Scientist: The target is Fur-regulated basic protein FbpA from Terribacillus.

Target sequence: MSVQAAVSLTPEQIKARKERRKVLIEELNRFGVTWYGDRPVKDLSLAELEHLNIRERGYQAKIYTRKMREEEEFGY

Starting minibinder: MSRKEVEEYLEIGRRKAEEFEKEFIKHGGDPELAEDMAQLGFFAFESFLRGMDEDLPPETREYNIILFADLLVKLLEVMSENPEKLMKIFKKLQ

Folding the sequences together gives this model.
């Protein structure tokens, strides 16, 4: 087994990842997303948080864009 | 692609990601980094497959192609944090 320092995350990287988790959870909470299935979002892995956040951001943008297009083209 | 084909490839992708994660750790890789790369890689592959799923609406397929691109960028960002250390491990996996 190699020495942890050779492939381990640095203290700076660990700190940055913890801050990234916090930001992702806060963003999901702003979208009203506090659970993913039967798991609270705070228990998700960083990769799961990134994935869910990208999905939610794209979904919200899609809904907004479609509403704006419909209002401009059809007036309802 | 049919939904059945999508599900078949999803199973293959899941196995490949799990194998990569285990081998990366076995060769001295950080377990959290291994999980990040394996999961992001699988999520990107999943989005790619859903972008080709004929049983999904065209808008949903397009959305998944965009997700695929975003997830690939995120994976590259993670890999770029330790490029020289990662290369040493990847050489051992070959």
């Amino acid at each position: 087994m190699s020495v942890q320092a050779a492939v381990s995350l640095t203290p700076e990287q660990i700190k940055a990842r913890k801050e990234r988790r916090k930001v992702l959870i806060e963003e999901l909470n702003r979208f009203g997303v506090t659970w993913y299935g039967d798991r609270p979002v705070k228990d998700l892995s960083l990769a799961e948080l990134e994935h869910l956040n990208i999905r939610e951001r794209g979904y919200q943008a899609k809904i907004y864009t479609r509403k704006m297009r419909e209002e401009e083209e059809f007036g309802y | 692609m049919s939904r059945k084909e999508v599900e078949e490839y999803l199973e293959i992708g899941r196995r490949k990601a799990e194998e990569f994660e285990k081998e990366f750790i076995k060769h001295g890789g950080d377990p959290e980094l291994a999980e990040d790369m394996a999961q992001l890689g699988f999520f990107a592959f999943e989005s790619f497959l859903r972008g080709m799923d004929e049983d999904l609406p065209p808008e949903t397929r397009e959305y998944n192609i965009i997700l695929f691109a975003d997830l690939l960028v995120k994976l590259l960002e993670v890999m770029s944090e330790n490029p020289e250390k990662l290369m040493k491990i990847f050489k051992k996996l070959q």

The structures and binding effects are all computed estimates, which only experiments could confirm.

In the first round, does binding get worse or better with the binder mutations L67I and V73P?

Colleague: Much better, most likely, so both enter the parent sequence. Like leucine, I67 in helix 3 rests against target I54 and R55, though its branched shape may fit more snugly. Position 73 has no lasting contact either way. Binder G28 gains a backbone hydrogen bond with target V7, and binder E32 reaches target L9. Neither mutation can take the credit alone.

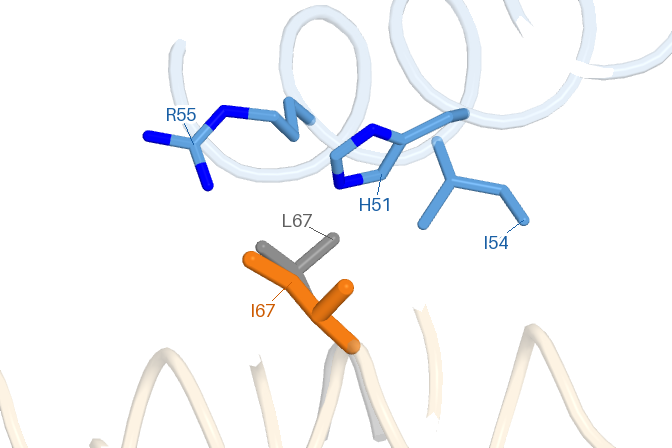
L67I beside target H51, I54 and R55, with the old side chain gray, the new one orange and target residues blue. Dashes in these pictures mark polar contacts in a single prediction; the text follows the consensus of the predictions, so the two can differ.

Scientist: What is the expected effect of F43L with K85R?

Colleague: They are expected to diminish binding sharply. In the parent, F43 in helix 2 lies across target A47, E48 and H51, while K85 in helix 4 touches target V7. Leucine may cover too little of that surface, but the variant cannot be placed reliably, so its contacts are unknown.

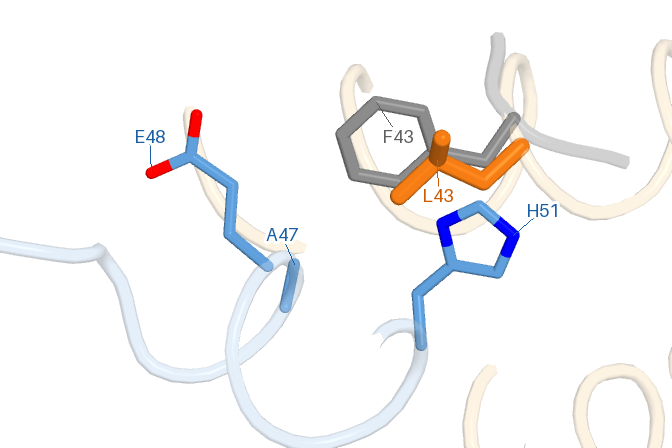
F43L with target A47, E48 and H51.

Scientist: Can I67L with E77Q be regarded as beneficial?

Colleague: No, the pair is predicted to be strongly detrimental. The restored leucine still meets target I54 and R55 and adds H51, while position 77 makes no persistent contact before or after. This suggests isoleucine suits 67 better, although losing the charge at 77 could also matter.

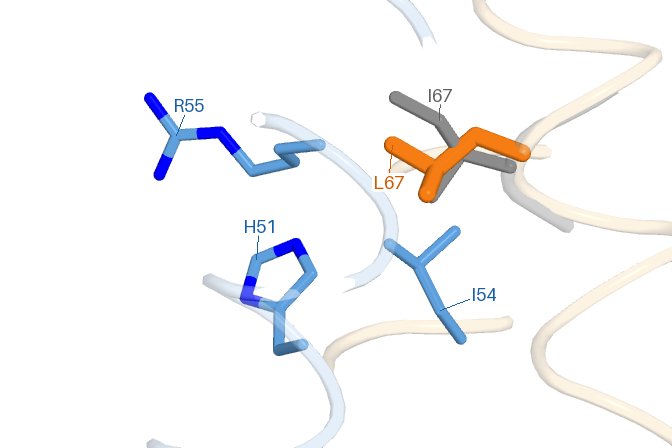
I67L with target H51, I54 and R55.

Scientist: Is binding worse or better with F43Y and K85I?

Colleague: Worse, most likely. Tyrosine keeps the ring's contacts with target A47, E48 and H51. However, I85 loses target V7, as do binder L86 and I89, and binder E32 leaves target L9. The hold on the target's N-terminal loop seems to loosen, perhaps because isoleucine lacks lysine's reach.

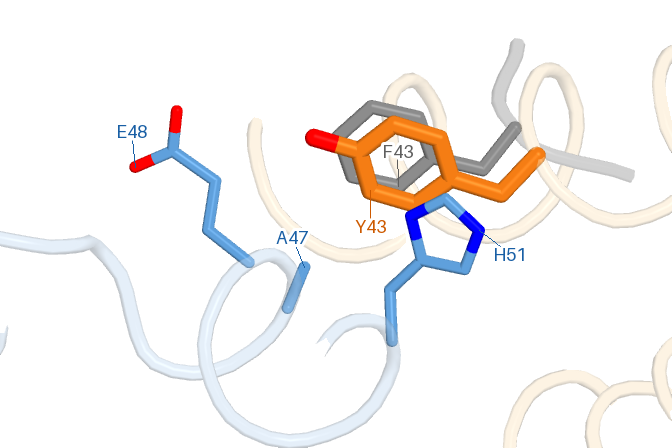
F43Y with target A47, E48 and H51.

Scientist: What should I expect from S47G and E81S?

Colleague: Essentially no effect on predicted binding, and the parent stays. Binder S47 only grazes target H51, and glycine drops that contact. E81 in helix 3 has a salt bridge to target R17 and a backbone hydrogen bond to target Q13, whereas serine just brushes Q13. Binder G28 and N82 also lose contacts with target V7. The bridge appears dispensable, possibly because binder E32 and D36 also pair with R17.

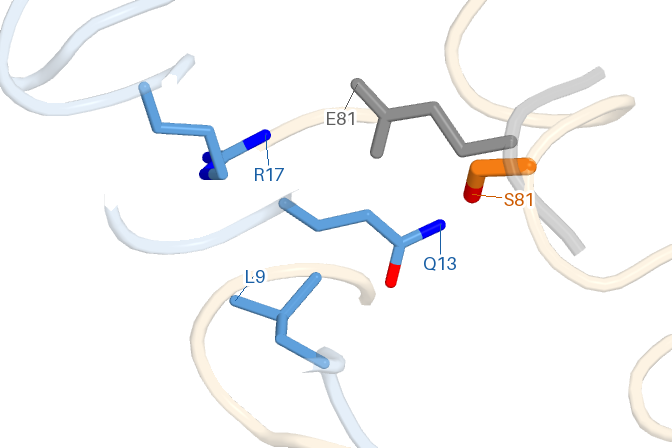
E81S with target L9, Q13 and R17.

Scientist: Are E32R and Y63T beneficial?

Colleague: No, they are highly detrimental in the prediction, and the binder docks differently. E32 in helix 2 touches target L9 and pairs with R17; arginine does neither, plausibly through charge repulsion. Y63 in helix 3 hydrogen-bonds to the backbone of target R55 and lies against G58, but threonine ends up at target A47, E50 and H51.

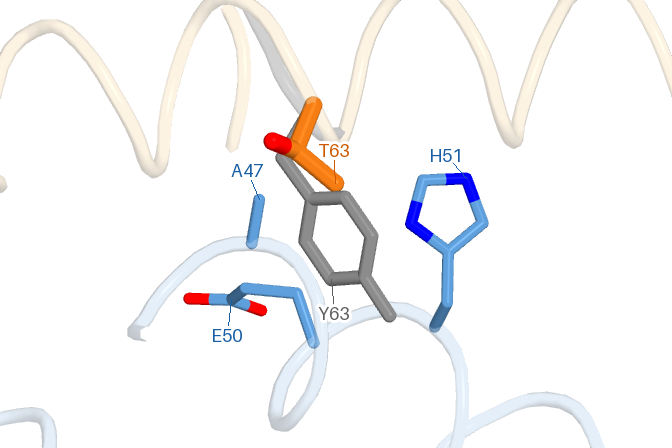
Y63T with target A47, E50 and H51, the old binder superimposed on the new pose.

Scientist: Do D30E and L40M make binding worse or better?

Colleague: Probably worse. Binder loop residue 30 keeps its backbone hydrogen bond with target V7 and its contact with L9. M40 in helix 2 touches target A47, as leucine does, and adds E50. Binder E32 loses target L9, but these small differences do not clearly explain the decline.

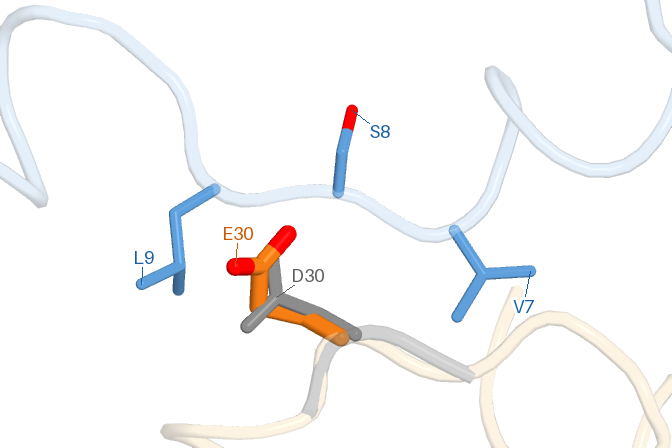
D30E with target V7, S8 and L9.

Scientist: What is the expected effect of D30M and E32K?

Colleague: They should diminish binding greatly, with no dependable placement predicted. Both parent acids touch target L9, and E32 pairs with target R17. Lysine, like arginine earlier, may be repelled there, though D30M could contribute too.

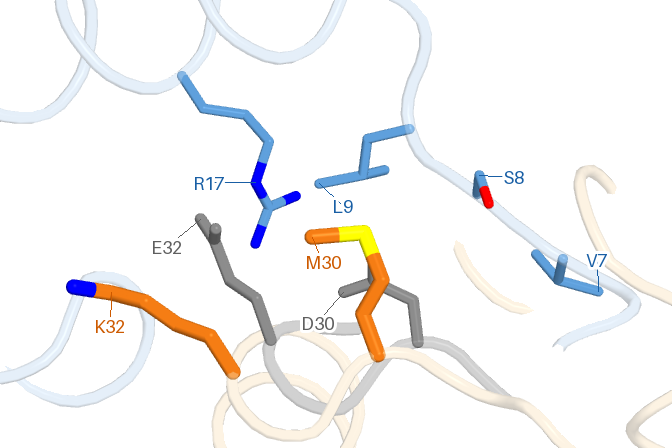
E32K and D30M with target V7, S8, L9 and R17, the variant superimposed on the parent's pose.

Scientist: Would E46D with I67V be beneficial?

Colleague: No, the pair is predicted to be inconsequential, so the parent is kept. Shortening binder E46 removes a glancing contact with target H51, while V67 retains target I54 and R55. Binder S47 and N64 gain hydrogen bonds to R55, and binder L86 loses target V7. Valine and isoleucine both branch close to the backbone, which may be what this site prefers.

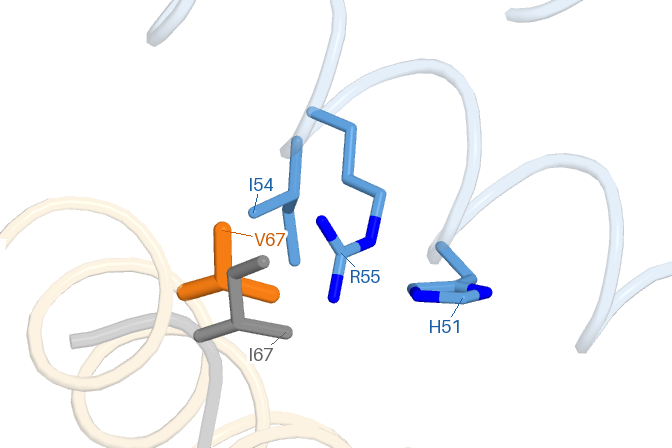
I67V with target H51, I54 and R55.

Scientist: Is binding worse or better with G28A and F43Y?

Colleague: Far worse, most likely, with no trustworthy arrangement of the complex. In the parent, loop residue G28 forms backbone hydrogen bonds with target A6 and V7, and F43 covers target A47, E48 and H51. Glycine permits backbone angles that alanine resists, which could matter here, but F43Y also features in an earlier setback.

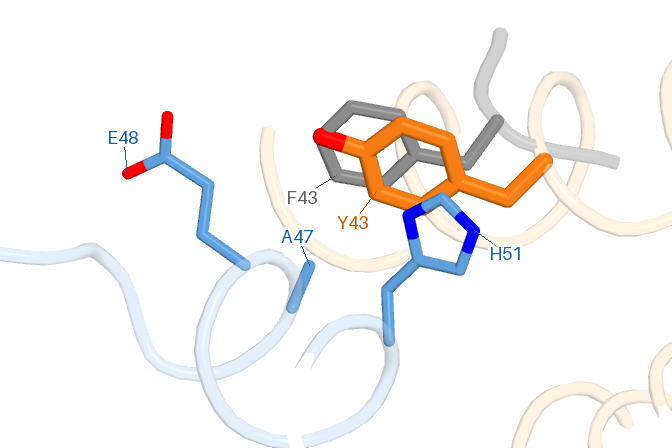
F43Y shown with target A47, E48 and H51.

Scientist: What do you expect of G28L with D36M?

Colleague: They are expected to diminish binding. L28 loses glycine's backbone bonds to target A6 and V7. In helix 2, M36 trades aspartate's salt bridge with target R17 for contact with L46 and A47. The binder shifts, and its D30 pairs with R17 while giving up its bond to target V7. The new nonpolar contacts apparently do not make up for the losses.

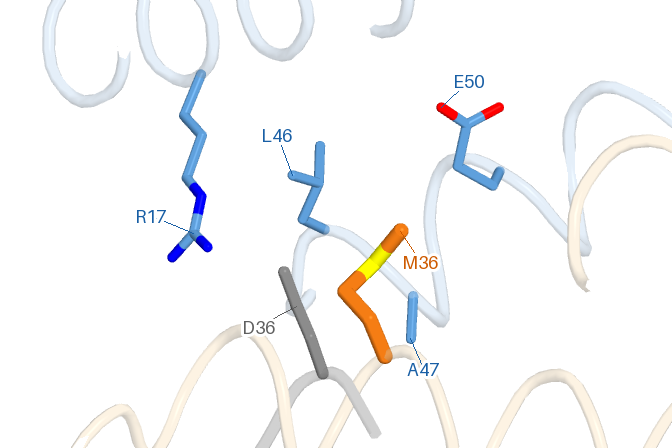
D36M with target R17, L46, A47 and E50.

Scientist: Can Y63Q with I89V be considered beneficial?

Colleague: No, the prediction is detrimental. Q63 gives up tyrosine's contacts with target R55 and G58 and only skims K62. In helix 4, the shorter V89 no longer reaches target A6 and V7. Binder L86 also loses V7, and binder E32 loses target L9, so either end of the interface could be responsible.

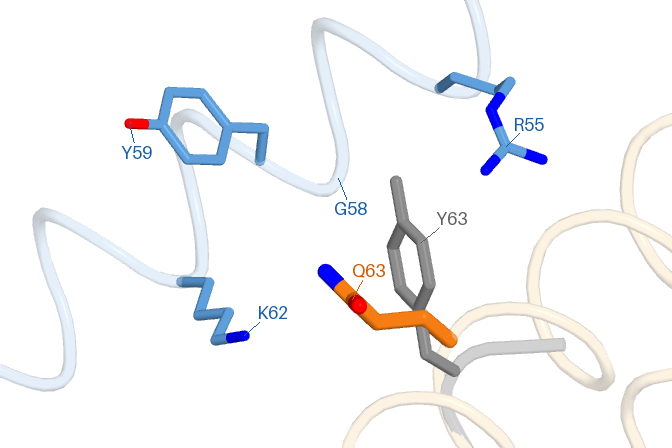
Y63Q with target R55, G58, Y59 and K62.

Scientist: Do D36W and N82H make binding worse or better?

Colleague: Much worse, most likely, and how the variant would sit is uncertain. Tryptophan cannot reproduce D36's salt bridge with target R17 and may crowd the site. Histidine replaces loop residue N82, which touches target V7 and hydrogen-bonds to Q13. Either could be disruptive.

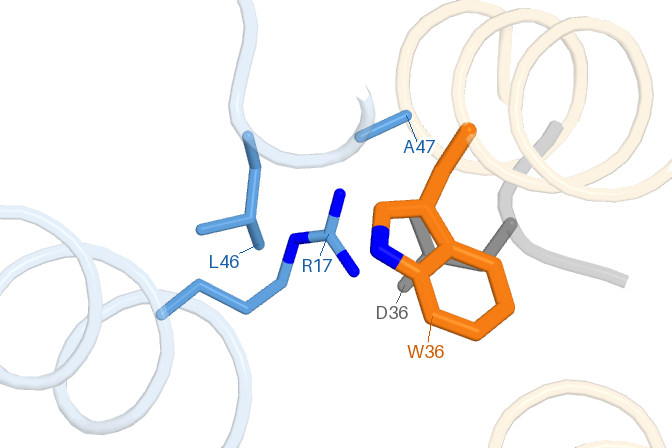
D36W with target R17, L46 and A47.

Scientist: What is the expected effect of D36L and Q39S?

Colleague: A large drop in predicted binding. L36 meets target L46 and A47 instead of pairing with R17, and binder E32 loses its bridge to R17 too. S39 lacks glutamine's hydrogen bond to target S45 and scarcely reaches A47, although binder E35 now bonds to S45. Together, the variants at 36 suggest that charge is worth more there than hydrophobic contact.

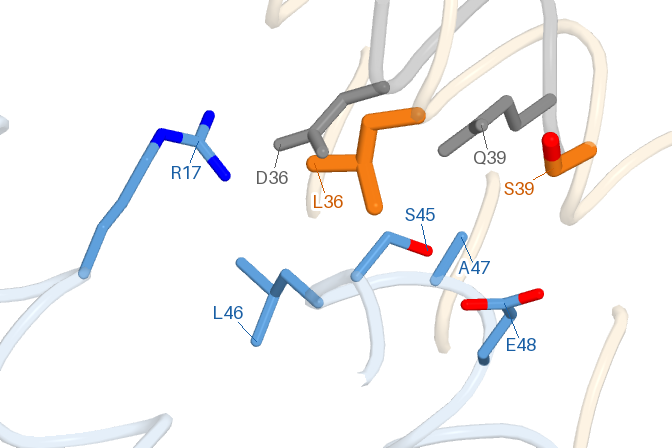
D36L and Q39S with target R17, S45, L46, A47 and E48.

Scientist: Is Y63Q beneficial alongside D70G?

Colleague: No, it looks inconsequential in the prediction, and the parent stands. Q63 exchanges target R55 and G58 for contact with K62, while G70 keeps only a trace of aspartate's contact with target I54. Tyrosine thus seems replaceable, which points toward I89V in the earlier pairing, unless D70G compensates here.

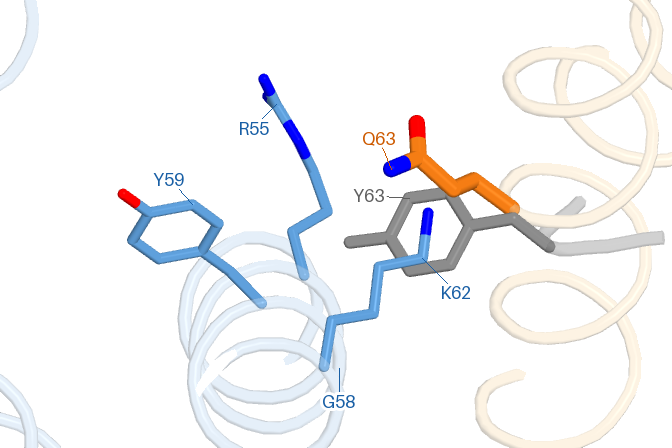
Y63Q shown with target R55, G58, Y59 and K62.

Scientist: Does binding get worse or better with T60D and K92R?

Colleague: Better, most likely, and both join the parent sequence. T60 in helix 3 has no stable contact, but aspartate forms a salt bridge with target K62, and neighboring binder E59 gains one with target R66. Position 92 stays clear of the target. Charge pairing with this basic stretch is the likelier explanation, though K92R is not tested separately.

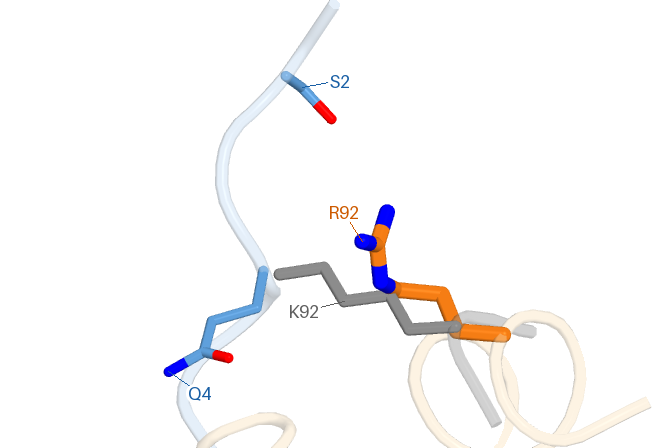
K92R with target S2 and Q4.

Scientist: What should H27F with G28A do?

Colleague: They are expected to diminish binding severely. Position 27 in helix 1 makes no lasting contact with either side chain. A28 loses the backbone hydrogen bond to target V7 and only brushes it, and binder E81 loses its bond to target Q13. Every replacement of G28 accompanies a decline, suggesting that the loop needs glycine.

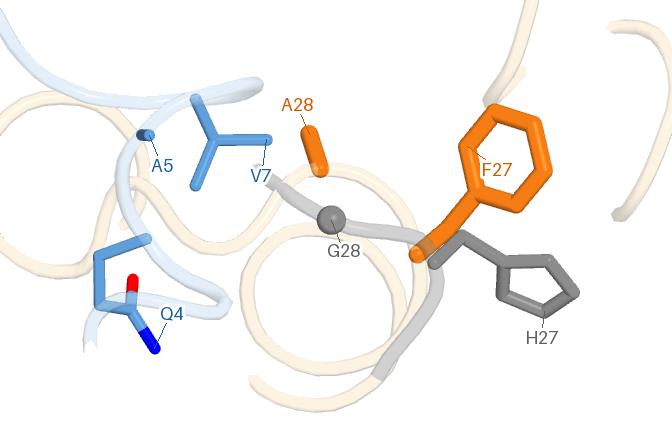
G28A and H27F with target Q4, A5 and V7.

Scientist: Can D36E with I66N be regarded as beneficial?

Colleague: Yes, the pair is predicted to be beneficial and is carried forward. E36 preserves the salt bridge with target R17 using a longer side chain, while position 66 has no steady contact before or after. Binder E32 loses its bridge to R17, and binder E81 its bond to target Q13. Glutamate may reach R17 more comfortably, but the contacts alone do not explain the gain.

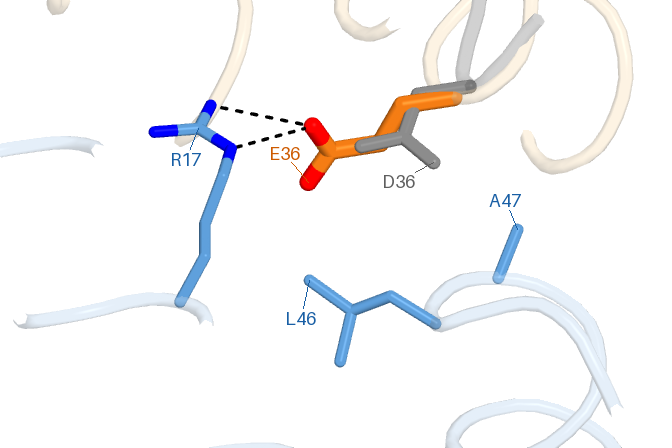
D36E with target R17, L46 and A47.

Scientist: Which design is best overall?

Colleague: That last one, with D36E, T60D, I66N, L67I, V73P and K92R. Its predicted binding is far better than the starting design's, and its interface is modelled with confidence.

Its sequence: MSRKEVEEYLEIGRRKAEEFEKEFIKHGGDPELAEEMAQLGFFAFESFLRGMDEDLPPEDREYNINIFADLLPKLLEVMSENPEKLMKIFKRLQ

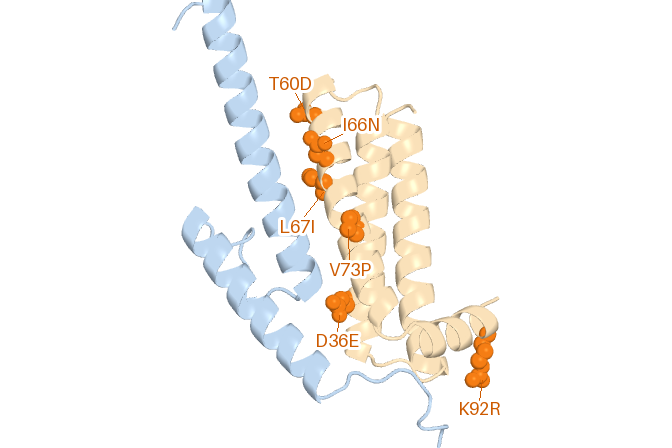
The final complex, with the target pale blue, the binder pale orange and side chains that differ from the start as orange spheres.

Scientist: What does this target want from a binder?

Colleague: The predictions favor acids facing its basic residues, notably E36 opposite target R17 and D60 opposite target K62. Along the target's helix, they favor binder F43 over A47, E48 and H51, supported by L40 and by Q39's hydrogen bond to target S45. A beta-branched hydrophobic residue at 67, with L71 alongside, suits target I54.

For the target's N-terminal loop, they favor glycine at binder 28, a backbone bond from binder D30 to V7, and side chains long enough to reach V7, such as binder K85 and I89. Binder positions 63, 70 and 81 appear more tolerant.

They argue against positive charge at 32, hydrophobic residues at 36, and replacing G28 or F43. Because the mutations all come in pairs, these preferences for individual positions remain inferences.